Student: Which surface of the target, a death domain-containing protein from Percomorphaceae fish, does this 88-residue minibinder cover?
Target: MSCWSGSHTEKSNPSRKIEPAPDLHESAPSKRICRRGPSLVKEKQLMVVAGAIGRSWREIGRLALDISSVKLEQIEEDHALHVERVFAMLILWRTSQRGKATAAHLHSLLSQKDCALPPESIDSLLEE
Starting binder: NEEDEREAREFVRYLRSLFREAARRGASLEEARAYLRFFRIYFKINAEAIRDDGDEERYRRFRRVMERGERSVEREFEEFLRAYRRRQ

Tutor: A mostly helical patch. The target's M47, F87, A88, I91 and L92 offer nonpolar surface, bordered by charged residues such as K42, E43, K44, E84, R94 and R98. The binder lays its first two helices across it. Every structure and outcome here is computed, not measured.

Student: The first round makes Y35->L in the binder's second helix. What happens?

Tutor: Predicted binding is sharply reduced. Y35 rests against the target's M47, which the shorter leucine only grazes. Binder F11 also loses M47, and binder F38 loses the target's E84, so the ring may support its neighbours too.

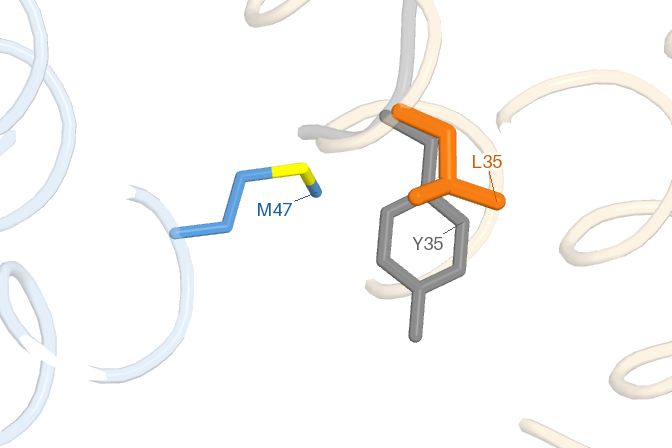
Y35->L beside M47, with the old side chain gray, the new one orange and target residues blue. These views use one predicted model apiece and draw its polar contacts as dashes; some don't hold up in repeat predictions, and the text doesn't count them.

Student: What about I45->E, further along that helix?

Tutor: It scores far below the starting design. I45 nestles against the target's A88, I91 and L92, and with glutamate the binder has no reliable placement. Burying a charge among nonpolar side chains is probably too costly.

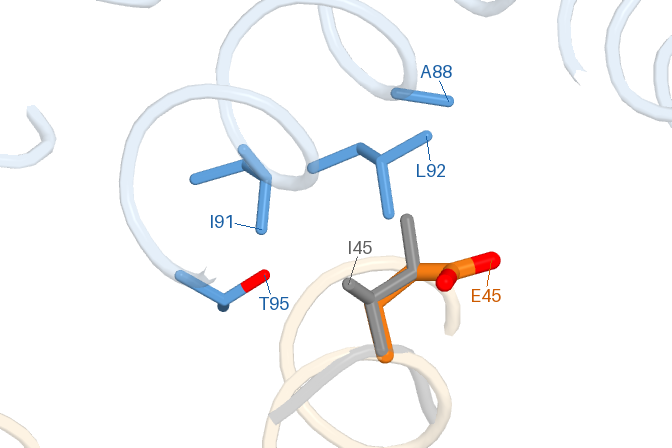
I45->E, laid onto the earlier pose, with target A88, I91, L92 and T95.

Student: And E7->S/Y14->F, in the first helix?

Tutor: Computed binding goes down steeply. E7 forms a salt bridge with the target's R94, near the like-charged E43, while serine makes no lasting contact. Y14 lies against the target's K44 and M47, and phenylalanine keeps only K44. Either edit could be responsible.

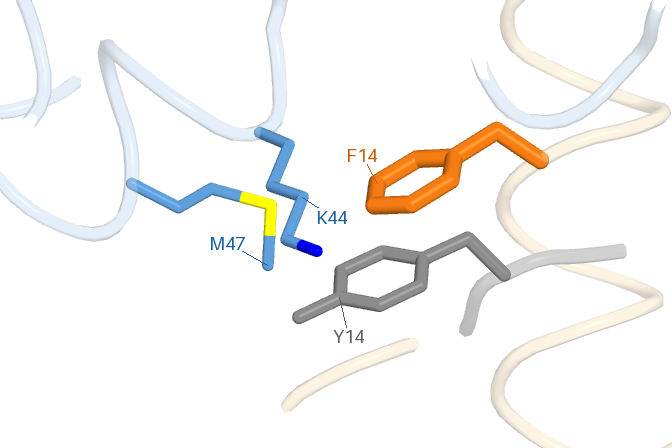
Y14->F with target K44 and M47.

Student: How does Y35->W/I45->K fare?

Tutor: It comes out far behind in the prediction, with no dependable pose. A bulkier ring replaces the tyrosine at the target's M47, and a charge replaces the isoleucine at A88, I91 and L92. The charge is a plausible culprit, but the effects can't be separated.

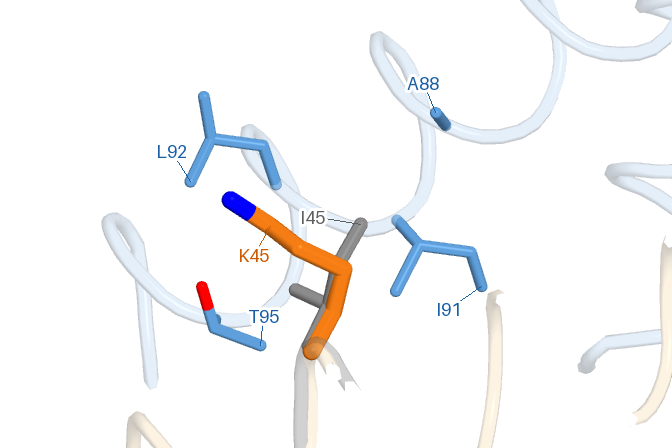
I45->K, laid onto the earlier pose, with target A88, I91, L92 and T95.

Student: Next is I41->N, in the second helix.

Tutor: That variant is predicted to bind much more weakly. I41 sits among the target's H79, E84, F87 and A88, and with asparagine the pose becomes uncertain. A polar amide probably fills this largely greasy niche poorly.

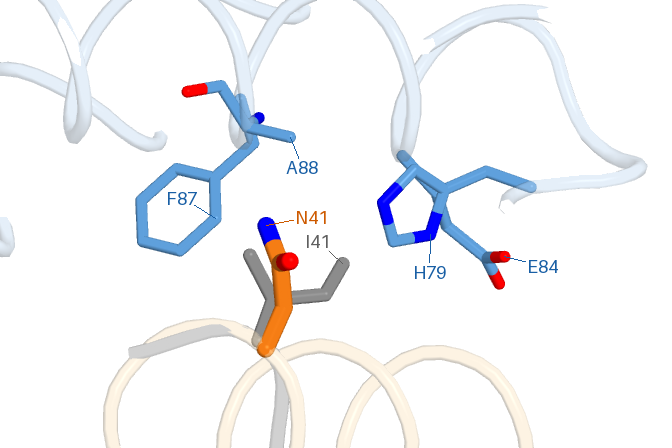
I41->N, laid onto the earlier pose, with target H79, E84, F87 and A88.

Student: What does F11->Y/R37->Y do?

Tutor: Predicted binding is greatly reduced. F11 lies against the target's E43 and M47, and R37 pairs with its E84. The variant can't be placed with confidence, so the cause could be the added hydroxyl at position 11, the lost charge at 37, or both.

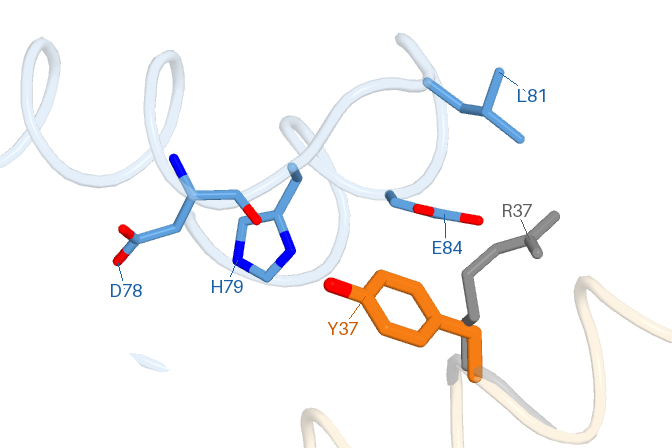
R37->Y, laid onto the earlier pose, with target D78, H79, L81 and E84.

Student: And A49->S, in the second helix?

Tutor: Computed binding goes down, though less steeply. Serine touches the target's T95 as alanine does, but the binder shifts and its F38 loses the target's E84. Perhaps the hydroxyl disturbs a close fit. The starting design remains the current lead.

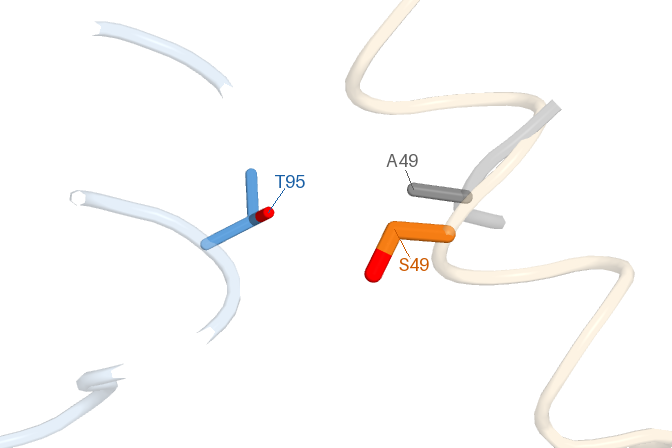
A49->S with target T95.

Student: What comes of D4->E, near the binder's N-terminus?

Tutor: Predicted binding is improved, and this becomes the current lead. Neither residue touches the target consistently, so contacts don't explain the gain. Glutamate generally suits helices better than aspartate, which might help.

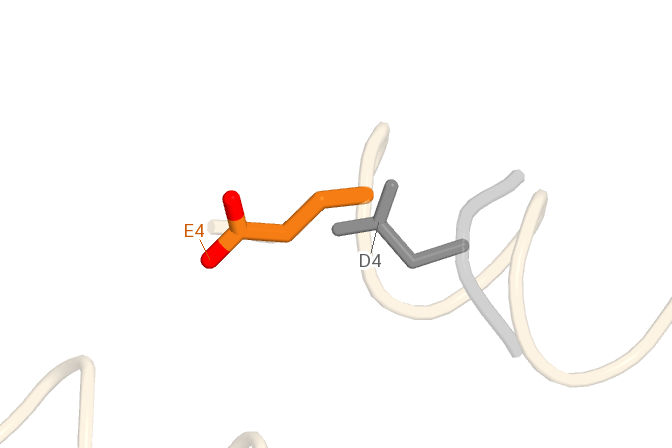
D4->E, with no target residue close enough to be drawn.

Student: On that background, what about E30->I/I41->L?

Tutor: The pair scores far below the current lead and has no reliable pose. E30 has no lasting target contact, whereas I41 fits among the target's H79, E84, F87 and A88. Leucine is equally greasy but branches differently, so shape may matter, although an effect of E30->I can't be excluded.

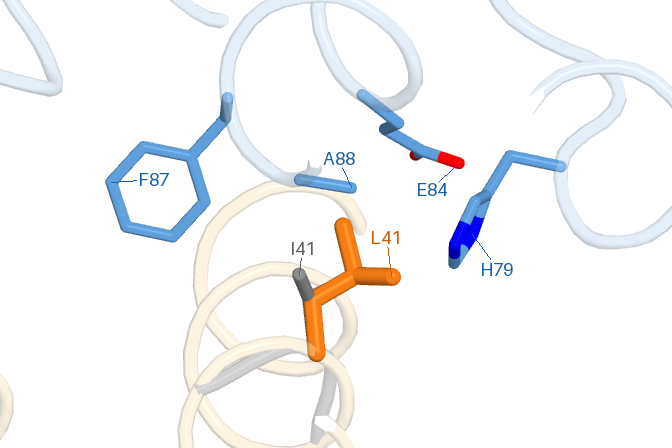
I41->L, laid onto the earlier pose, with target H79, E84, F87 and A88.

Student: How about E7->S/F38->L?

Tutor: It comes out ahead in the prediction, and both edits join the current lead. S7 gives up the salt bridge to the target's R94, but hydrogen-bonds to E43, which glutamate would repel. L38 keeps the target's F87, trading M47 and V83 for E84. Binder F11 now reaches F87, binder Y42 reaches I91, and binder R58 no longer sits near the target's like-charged R98. Less repulsion and rearranged packing may both help, but neither edit can take sole credit.

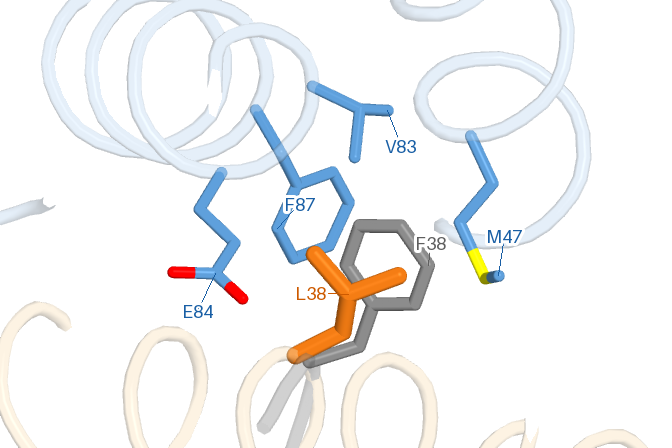
F38->L with target M47, V83, E84 and F87.

Student: What does Y14->F do by itself?

Tutor: Computed binding goes down a long way. The ring still meets the target's K44 and M47, but the pose shifts, and binder E10 gains a salt bridge to the target's K42. Those contacts don't explain the drop. Since only the hydroxyl is removed, it seems to matter, and its loss may also account for the earlier E7->S/Y14->F result.

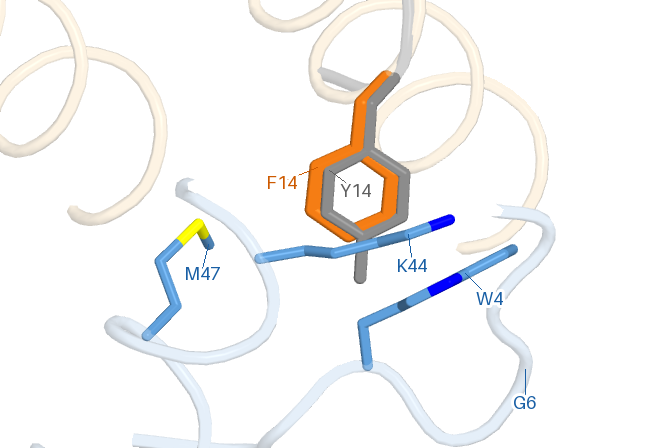
Y14->F, with the old binder laid onto the new pose, and target W4, G6, K44 and M47.

Student: And E10->L, a helical turn away?

Tutor: It is predicted to bind far more weakly, and the binder shifts. E10 has no stable contact in the current lead, nor does leucine, so the cause is unclear. E10 does pair with the target's K42 in the starting design, hinting that a negative charge is useful there.

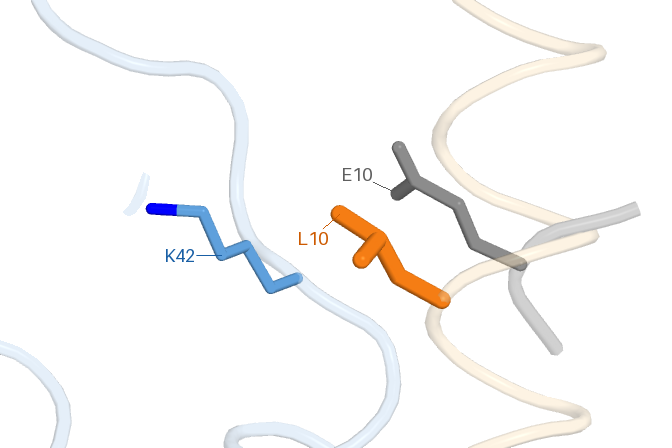
E10->L with target K42.

Student: What happens with L15->F/L38->F?

Tutor: This scores well below the current lead. L15 touches the target's M47, but F15 makes no lasting contact. F38 keeps the target's F87 and swaps E84 for M47. As the pose moves, binder S7 loses its bond to E43, and binder F11 loses M47 and F87. The added rings may crowd the interface, though their shares are unknown.

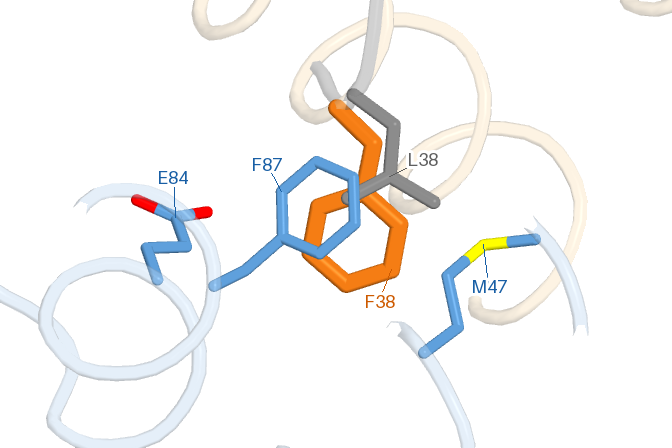
L38->F, with the old binder laid onto the new pose, and target M47, E84 and F87.

Student: Then Y42->W, in the second helix?

Tutor: Predicted binding is reduced. Like tyrosine, tryptophan hydrogen-bonds to the target's E43 and lies against E43 and I91. It also reaches the target's F87, but binder F11 loses that contact, suggesting that the larger ring displaces a useful neighbour.

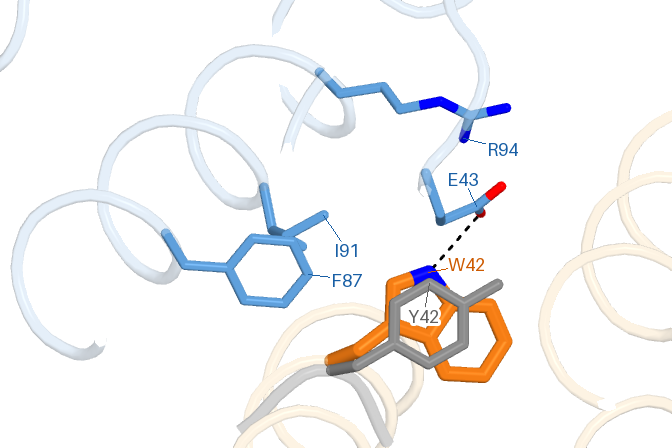
Y42->W with target E43, F87, I91 and R94.

Student: And Y42->S?

Tutor: Computed binding goes up, making this the current lead. Serine gives up the target's E43 and I91 and touches F87 instead. The binder resettles: its E3 lies against the target's L40 and hydrogen-bonds to that residue's backbone, while its S7 gains a hydrogen bond to R94. Taken with tryptophan, this suggests that less bulk here lets the first helix seat better.

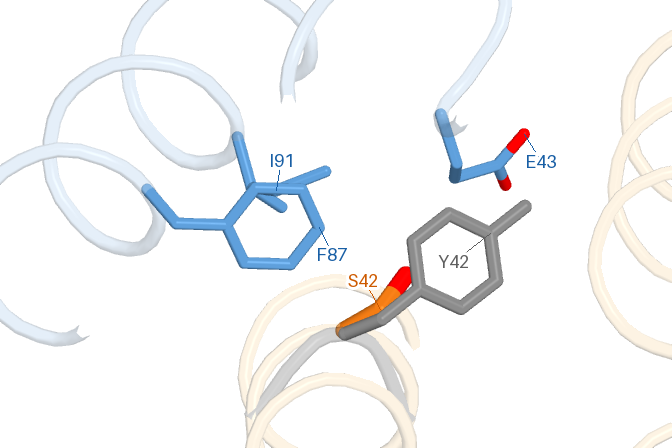
Y42->S, with the old binder laid onto the new pose, and target E43, F87 and I91.

Student: What about E56->A, in the third helix?

Tutor: Predicted binding is essentially unchanged, and the edit isn't kept. Neither side chain engages the target consistently, which fits a position outside the interface.

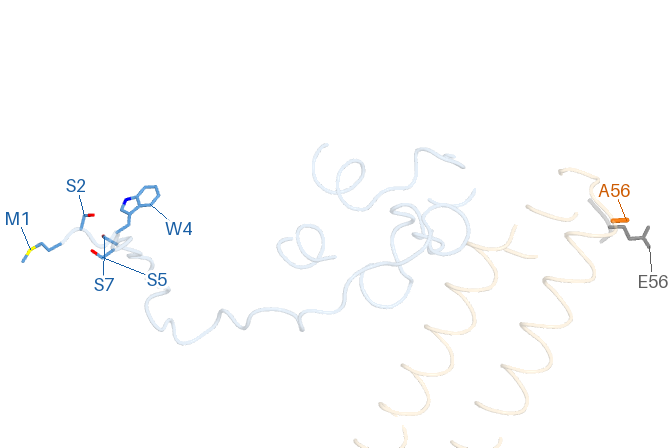
E56->A with target M1, S2, W4, S5 and S7.

Student: And R37->S/E56->L?

Tutor: It scores about level with the current lead and isn't adopted. Serine still touches the target's E84, with a hydrogen bond replacing arginine's salt bridge, which may compensate. L56, like glutamate, has no lasting target contact.

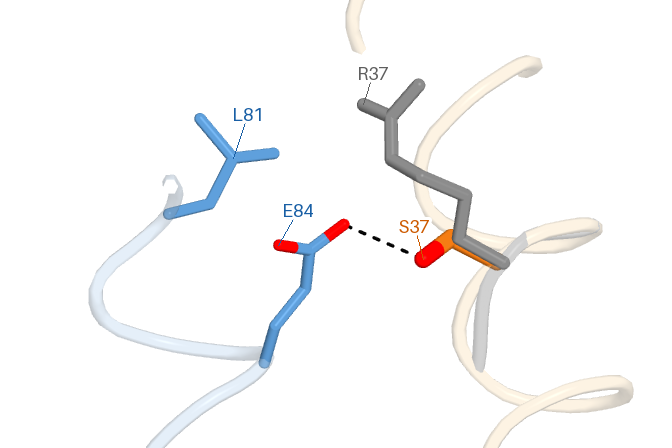
R37->S with target L81 and E84.

Student: Which design is best overall?

Tutor: The one carrying D4->E/E7->S/F38->L/Y42->S. It is predicted to bind much more tightly than the starting design, with a confidently modelled interface.
Final binder: NEEEERSAREFVRYLRSLFREAARRGASLEEARAYLRLFRISFKINAEAIRDDGDEERYRRFRRVMERGERSVEREFEEFLRAYRRRQ

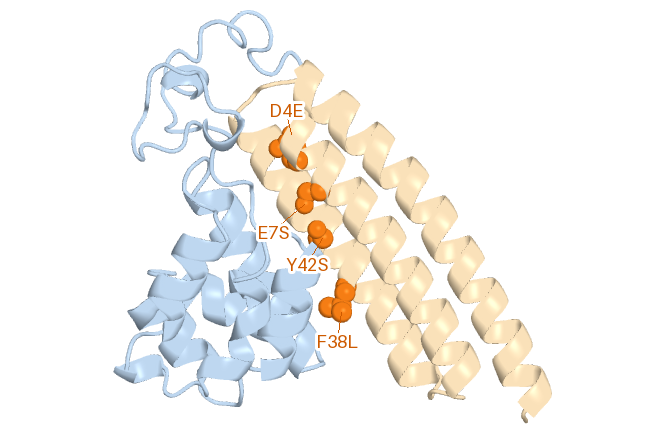
The final complex, with the target pale blue, the binder pale orange and side chains that differ from the start as orange spheres.

Student: So what does this target want from a binder?

Tutor: The predictions favor a fitted nonpolar core. Binder F11, Y14, L15, Y35 and L38 surround the target's M47, while I41 and I45 cover the stretch around F87, A88, I91 and L92. They favor tyrosine at 14 and 35, isoleucine at 41 and 45, alanine at 49 against T95, and a small serine at 42. Leucine at 38 with serine at 7 is favored as a pair, and glutamate at 4 helps for reasons the contacts don't show.

Around the rim, the model places polar partners: binder E3 at the backbone of L40, S7 at E43 and R94, E10 at K42, R37 at E84 and D53 at R98. Position 56 appears tolerant, and 37 seems to accept serine.

The predictions argue against charge at 45, a polar amide at 41, serine at 49, extra bulk at 42, and leucine at 10 or 35. Added rings at 15 and 38 together are also disfavored, as is removing the hydroxyl of Y14.